Side-chain changes in a nanobody against bacterial dUTPase

The starting design was a 113-residue nanobody that sat against a patch of strands and loops on a bacterial deoxyuridine 5'-triphosphate nucleotidohydrolase (dUTPase). All structures and effects here come from a predictive model, not from measurement, and real binding may differ.

Target: MELKVQLLSDSGTLPTRSHEGDAGLDLYAAEPAHIGPGERWQVATGIAVEIPAGHAGLVLPRSGLAQRHGISLVNAPGLIDAGYRGEVKVLLLNNDPAEIFRIKPGDRIAQLLVTPFVSVEPQQAETLSETGRGDSGFGSTGR

Starting nanobody: DVQLVESGGGLVQPGGSLRLSCAASESISGVDFLAWYRQGPGEQRELVAVIDYKGRPYYADSVKGRFTISRDNAKNMVYLLMSNLRPEDTAVYYCNRFDEEPWGQGTQVTVSS

This is the structural model for those sequences.
């Protein structure tokens, strides 16, 4: 299955997999940015993607940035619908209480997962079927 | 060898103002980040302000509202306008490409009555 990618500028980088078999594709910054403590900033990737029909794109944080620098995505996961043709942008949040976070062009700032999904139609129901779990969320015992 | 040369430091009274200058040996129009740092006596060097290639600034909390960073790409200059100076602003000030070697000699700012 192909993912068609349009480079929107000379600074755009084709998404890549770091290792064979990885689920995610690295997304690269197309521009420099700095994100102060507690600040959010939208960083351009310089690319647009054509998500195949019946699939969605999920923009996910990179674990190394989260662990080392406290970087998250405000809307994790970001959702890219199959019809979206605009530039992919990554909305980063710097959770560090004191340190500014620097982004250089070509840095890996997120990852993209392309996944199939089930299209469902919500239907109102007066009741739901019974299960062994029922409404016992947290604190379930006896298993 | 990219060189950044700081100047404009001096002795000033509390509440006073100074404008620091940073002259680059090469064009800065394509430089992603330019920053001012300072190092007080017995302290570690700390970031004061940074300005990106589009002119968007960041300021440390200790100087926010009192200091203004700017860049003039046509003149290959970076400036730090310091207002309402306090004794705790006393330090050697360094211009740098956002924590990259090499560091210049800096320019001394002393705030004392």
């Amino acid at each position: 299955m192909e993912l068609k990618v349009q480079l929107l500028s000379d600074s755009g980088t084709l998404p890549t997999r770091s290792h064979e078999g990885d689920a995610g594709l690295d997304l690269y910054a197309a521009e420099p940015a700095h994100i102060g403590p507690g600040e959010r900033w939208q960083v351009a990737t310089g690319i647009a993607v054509e998500i195949p029909a019946g699939h969605a794109g999920l923009v996910l944080p990179r674990s190394g940035l989260a662990q080392r620098h406290g970087i998250s995505l405000v809307n994790a996961p970001g959702l890219i619908d199959a019809g979206y043709r605009g530039e992919v942008k990554v909305l980063l949040l710097n959770n560090d209480p004191a340190e500014i976070f620097r982004i250089k062009p070509g840095d890996r700032i997120a990852q993209l997962l392309v996944t199939p999904f089930v299209s469902v139609e919500p239907q109102q129901a007066e009741t739901l079927s019974e299960t062994g779990r029922g409404d016992s969320g947290f604190g379930s015992t006896g298993r | 060898d990219v060189q950044l040369v700081e100047s404009g430091g001096g002795l000033v009274q509390p509440g006073g103002s100074l404008r620091l200058s940073c002259a680059a040996s090469e064009s800065i129009s394509g430089v992603d980040f330019l920053a001012w740092y300072r190092q007080g006596p017995g302290e570690q060097r700390e970031l004061v302000a940074v300005i990106d290639y589009k002119g968007r600034p960041y300021y440390a909390d200790s100087v926010k509202g009192r200091f203004t960073i700017s860049r003039d790409n046509a003149k290959n200059m970076v400036y730090l306008l310091m207002s309402n100076l306090r004794p705790e602003d006393t330090a050697v000030y360094y211009c740098n490409r956002f924590d990259e070697e090499p560091w210049g000699q800096g320019t001394q700012v002393t705030v004392s009555s």

Numbering runs sequentially along each chain, with no antibody scheme. The binder's CDR1 lay against the target from Pro32 to His34 and near Pro105. CDR2 gathered around target His34, with salt bridges to Glu31 and Glu39, and CDR3 met target Ile100, Arg102 and Lys104. Each trial was compared with the parent, meaning the best design up to that point.

Trial 1 was Glu100Gln in CDR3, where the glutamate formed salt bridges with target Arg102 and Lys104. It was predicted to be strongly deleterious, and the model could not place the nanobody reliably. Glutamine has nearly the same shape but no charge, which suggests that this basic patch needed an acidic partner.

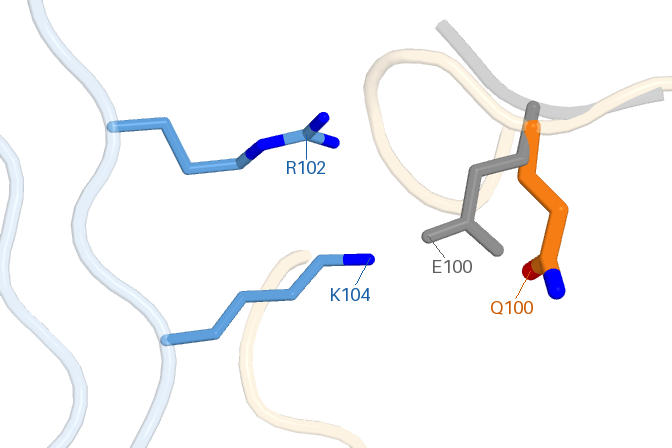
Glu100Gln overlaid on the parent's pose beside target Arg102 and Lys104, with the old side chain gray, the new one orange and target residues blue. The close-ups each come from a single predicted structure, whose polar contacts are dashed; a bond that most other predictions lack is treated as absent in the text.

Trial 2 combined Asp32Lys/Tyr53Asp. Binder Asp32 rested against target Pro32 and Pro105, and binder Tyr53 also touched that Pro32. Computed binding went down sharply, with no dependable binding mode. Lysine may have been repelled by target Lys104, or aspartate by target Glu31, but the two changes could not be separated.

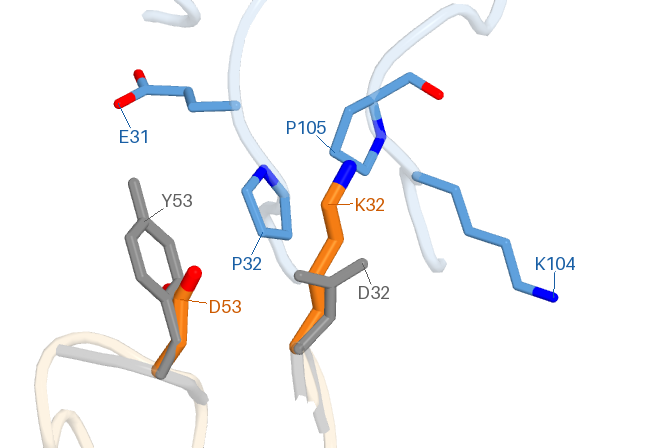
Asp32Lys/Tyr53Asp overlaid on the parent's pose, with target Glu31, Pro32, Lys104 and Pro105.

Trial 3, Tyr53Leu/Tyr58Phe, replaced two CDR2 tyrosines, the first touching target Pro32 and the second lying across target Gly36, Pro37 and Ile100. The variant was far less likely to bind, by the model, and its position was uncertain. Both replacements were hydrophobic, so that property alone was apparently not enough. The ring at 53 or either hydroxyl could have mattered.

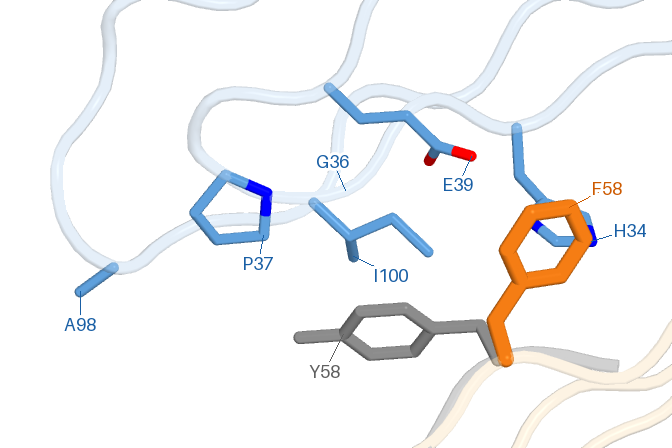
Tyr58Phe overlaid on the parent's pose, near target Gly36, Pro37 and Ile100.

Trial 4 changed the same two tyrosines, with the same contacts at stake, to Tyr53Ile/Tyr58His. This pair badly underperformed in silico and found no convincing fit. Branched isoleucine and the smaller, more polar histidine may have covered the target's prolines less well, though either could have been responsible.

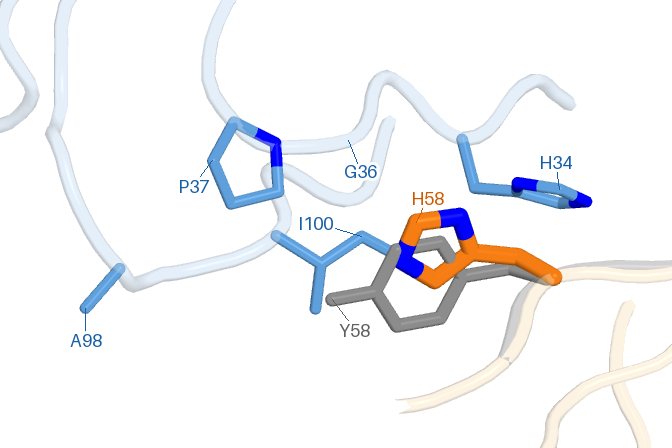
Tyr58His overlaid on the parent's pose, near target Gly36, Pro37 and Ile100.

Trial 5 was Asp32Asn, at the binder position touching target Pro32 and Pro105. The change was predicted to be very damaging, and the complex was no longer modelled with confidence. The aspartate had no salt bridge to lose, so its contacts did not explain the size of the effect.

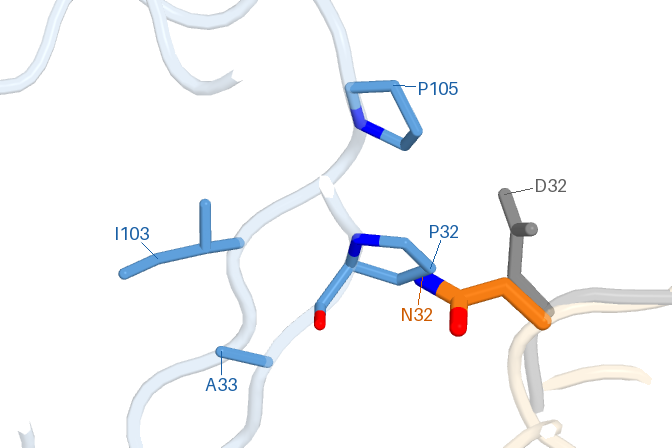
Asp32Asn overlaid on the parent's pose, by target Pro32 and Pro105.

Trial 6 was Asp32Phe/Arg56Met. Besides altering the binder's contact with those two prolines, it replaced an arginine that hydrogen-bonded to target His34, lay against His34 and Trp41, and formed a salt bridge with Glu39. Computed binding fell steeply, leaving no trustworthy pose. Methionine cannot supply arginine's charge or side-chain hydrogen bonds, a plausible cause, so the trial said little about phenylalanine at 32.

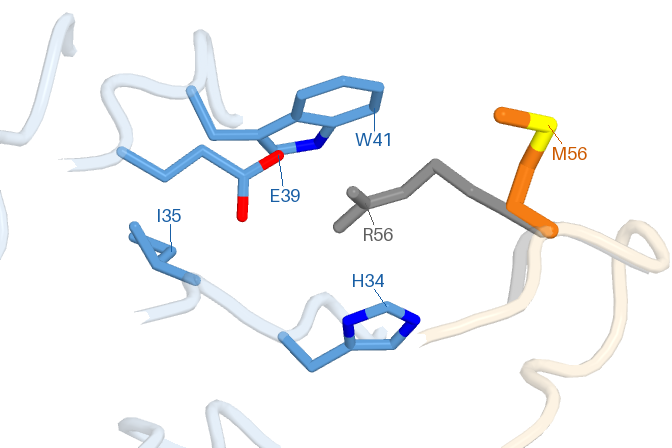
Arg56Met overlaid on the parent's pose, with target His34, Glu39 and Trp41.

Trial 7 was Asp32Tyr, again replacing the binder aspartate next to target Pro32 and Pro105. It was predicted to be beneficial and became the new parent. The tyrosine touched the same two prolines, and since aromatic rings stack well against proline, it probably made better use of that surface. The salt bridge from binder Lys54 to target Glu31 disappeared, so it seemed dispensable.

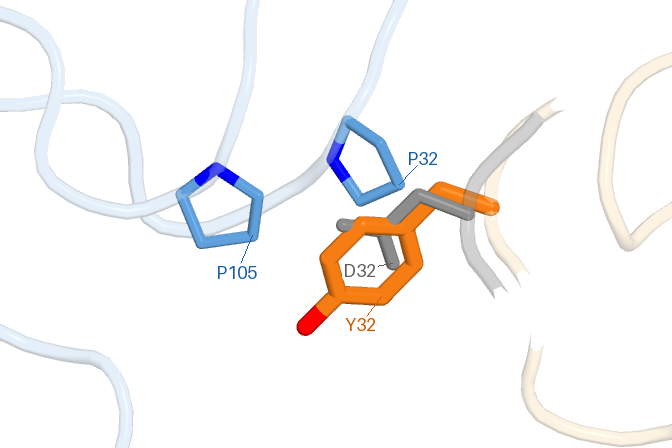
Asp32Tyr beside target Pro32 and Pro105.

Trial 8 tested Tyr53Asp/Tyr58Asn, at the binder rings covering target Pro32 and target Gly36, Pro37 and Ile100, respectively. By the model, binding became much less likely, and no clear placement emerged. Short polar side chains presumably left these largely nonpolar surfaces uncovered, with each change's share unknown.

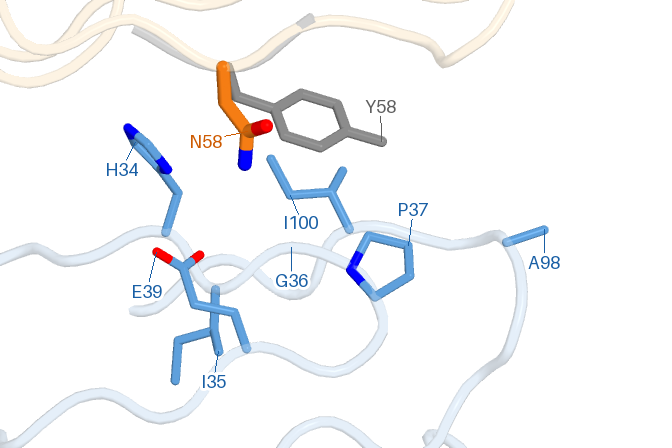
Tyr58Asn overlaid on the parent's pose, near target Gly36, Pro37 and Ile100.

Trial 9 was Tyr32Glu/Phe98Tyr. Binder Tyr32 lay on target Pro32 and Pro105, while binder Phe98 rested against target Ile100 and Arg102 and hydrogen-bonded to that arginine through its backbone. The combination was predicted to be highly deleterious, and the pose became unreliable. Glutamate gave up the ring just gained at 32, but the added hydroxyl at 98 could also have been at fault.

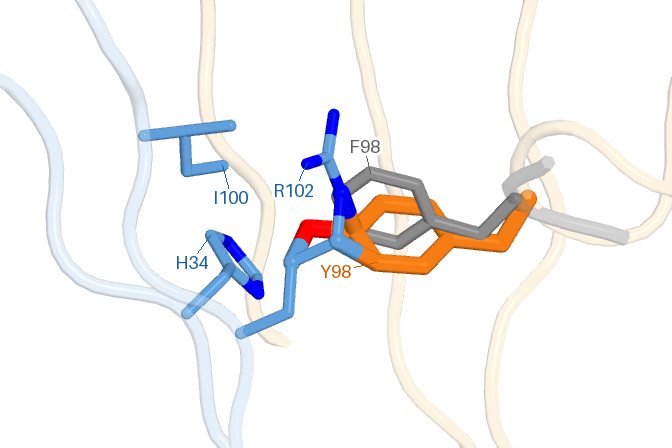
Phe98Tyr with target His34, Ile100 and Arg102.

Trial 10, Tyr32Phe/Phe98His, changed the same binder residues, one facing the proline pair and the other target Ile100 and Arg102. It underperformed the parent by a wide margin in silico, without a settled binding mode. Both positions stayed aromatic, so perhaps histidine was too small and polar for target Ile100, or the hydroxyl at 32 mattered.

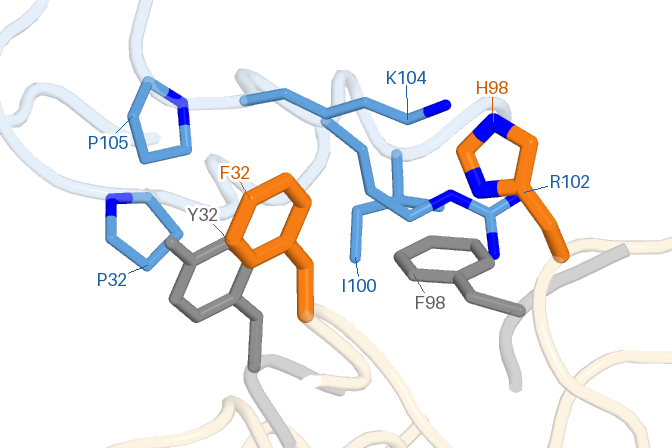
Tyr32Phe/Phe98His with target Pro32, Pro105, Ile100 and Arg102.

Trial 11 was Phe33Leu/Phe98Ile. Binder Phe33 touched target Pro32, Ala33, His34 and Ile103, and binder Phe98 covered target Ile100 and Arg102. Computed binding dropped heavily, and the model was unsure where the nanobody belonged. Smaller aliphatic side chains probably could not fill the space of two flat rings, although neither change was tested alone.

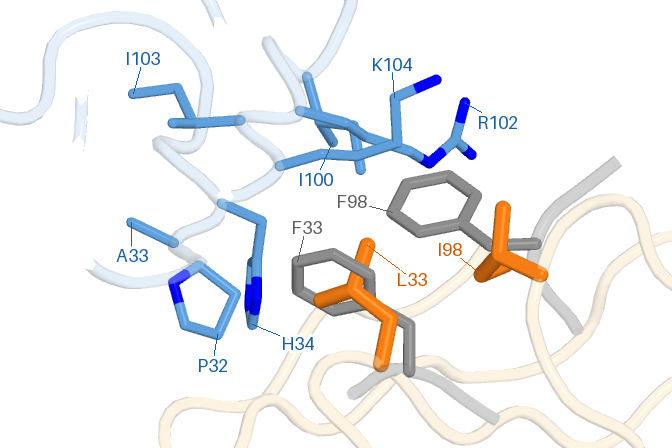
Phe33Leu/Phe98Ile with target Pro32, Ala33, His34, Ile100, Arg102 and Ile103.

Trial 12 was Tyr58Ser, at the binder ring spanning target Gly36, Pro37 and Ile100. This was predicted to be severely damaging, with no credible docking. Serine kept a hydroxyl but had neither the ring nor its reach, so this single change pointed to the tyrosine's bulk as important.

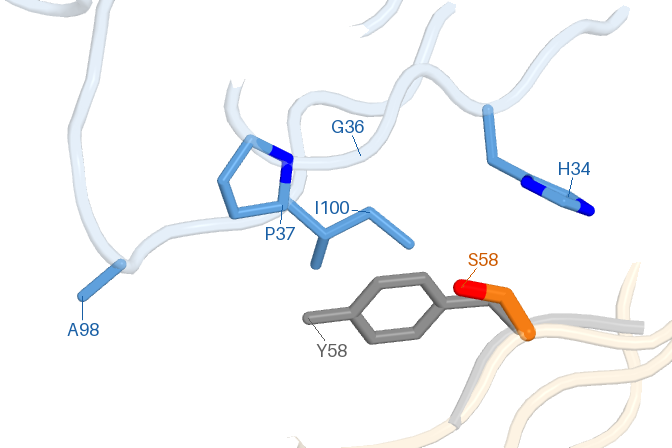
Tyr58Ser overlaid on the parent's pose, near target Gly36, Pro37 and Ile100.

Trial 13 paired Tyr58Ile/Glu100Asp. The binder tyrosine covered target Gly36, Pro37 and Ile100, and in this parent the glutamate formed a salt bridge with target Lys104 only. The variant was much less likely to bind, by the model, though it still had a defined pose. Binder Ile58 touched target His34, Ile35, Gly36 and Ile100 but missed Pro37, and binder Asp100 made no lasting contact. Binder Val50 also came against target His34, while binder Arg56 stopped packing there. Aspartate was probably too short to reach the lysine, but the rearrangement around 58 may have cost as much.

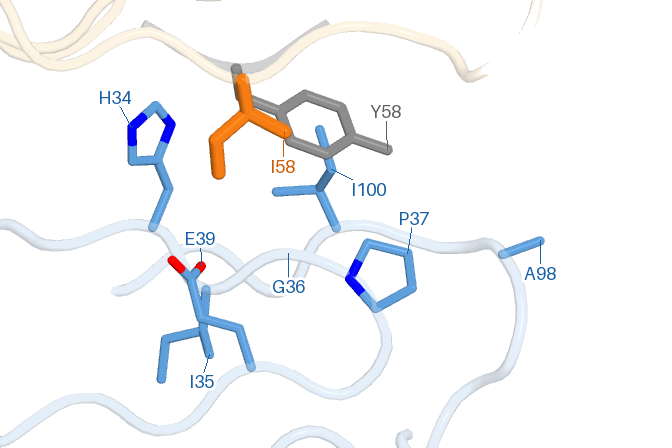
Tyr58Ile with target His34, Ile35, Gly36, Pro37 and Ile100.

Trial 14 was Tyr53Asn/Phe98Pro, replacing the binder rings on target Pro32 and on target Ile100 and Arg102. In silico it underperformed drastically and gave no reliable complex. Besides the loss of both rings, proline restricts the backbone and lacks an amide hydrogen, which may have disrupted the hydrogen bond to target Arg102.

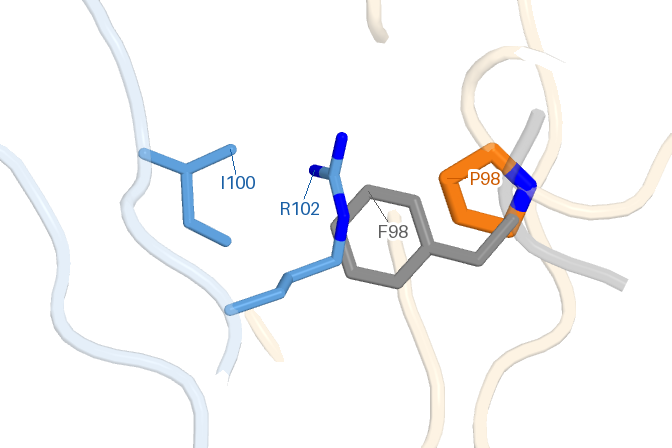
Phe98Pro with target Ile100 and Arg102.

Trial 15 was Arg56Ile, at the binder residue that engaged target His34, Glu39 and Trp41. Computed binding went far down, and the placement became doubtful. As a single change, it supported the suspicion about the earlier methionine: a hydrophobic side chain seemed unable to replace arginine's salt bridge and hydrogen bonds.

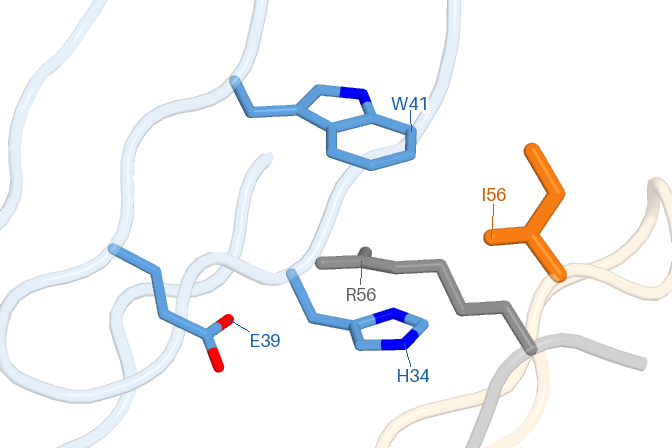
Arg56Ile overlaid on the parent's pose, with target His34, Glu39 and Trp41.

Trial 16 was Pro57Trp/Phe98Tyr. Binder Pro57 only grazed target His34, while binder Phe98 lay against target Ile100 and Arg102. The pair was predicted to be strongly deleterious, and the model settled on no pose. Losing the proline may have loosened CDR2 between Arg56 and Tyr58. Tyrosine at 98 had now appeared in two poorly rated variants, but never by itself.

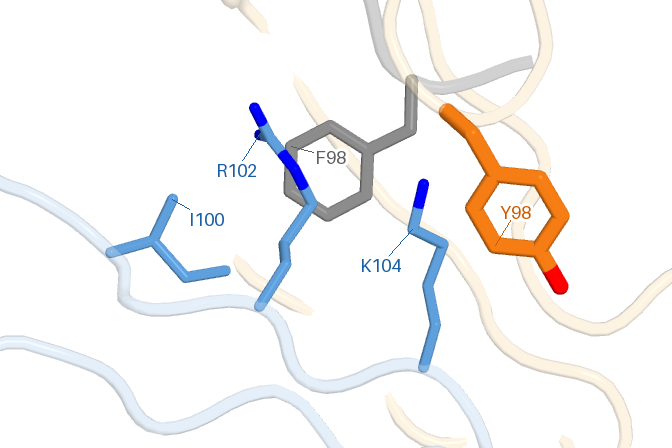
Phe98Tyr with target Ile100, Arg102 and Lys104.

Trial 17 was Gly30Ser/Phe98Trp. Binder Gly30 had no consistent contact with the target, and binder Phe98 had its usual ones with target Ile100 and Arg102. This variant outperformed the parent in silico and was carried forward. The tryptophan kept those contacts, including the backbone hydrogen bond, and also reached target His34, while the serine stayed clear of the target. The larger ring was the likelier source of the gain, though an effect of serine on the shape of CDR1 could not be excluded.

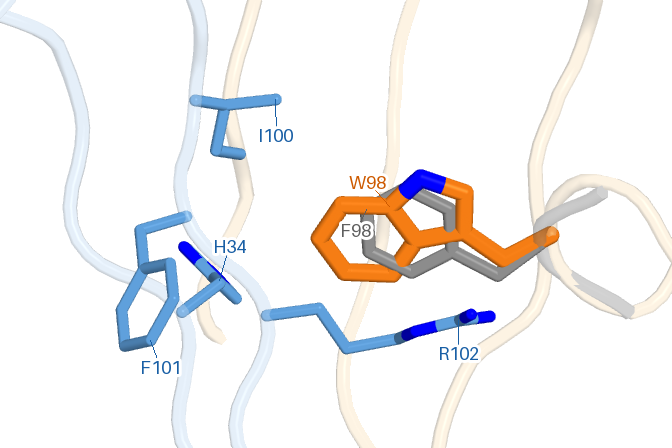
Phe98Trp with target His34, Ile100, Phe101 and Arg102.

The best design overall therefore carried Gly30Ser/Asp32Tyr/Phe98Trp. It was predicted to bind far better than the starting nanobody, with moderate confidence in the modelled interface.

Final nanobody: DVQLVESGGGLVQPGGSLRLSCAASESISSVYFLAWYRQGPGEQRELVAVIDYKGRPYYADSVKGRFTISRDNAKNMVYLLMSNLRPEDTAVYYCNRWDEEPWGQGTQVTVSS

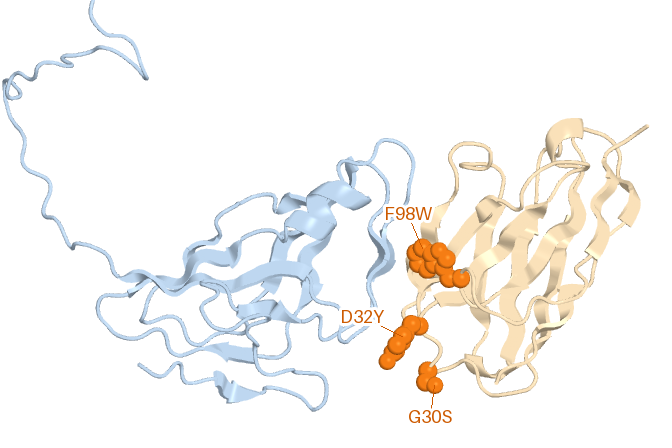
The final complex, with the target pale blue, the binder pale orange and the side chains that differ from the start as orange spheres.

For this target, the predictions favored broad aromatic side chains over its prolines and exposed strands. On the binder, that meant Tyr32 against target Pro32 and Pro105, Tyr58 across target Gly36, Pro37 and Ile100, and Trp98 against target His34, Ile100 and Arg102, with its backbone hydrogen bond intact. Binder Phe33 and Tyr53, both next to target Pro32, also looked worth keeping, though they were only changed alongside other residues.

The predictions also favored two charged anchors: binder Arg56 for target His34, Glu39 and Trp41, and binder Glu100 for target Lys104, where length probably mattered as well as charge. The things to avoid were neutralizing either anchor and trading the rings for small, polar or aliphatic side chains. Even swaps as conservative as glutamate to glutamine carried a large predicted cost.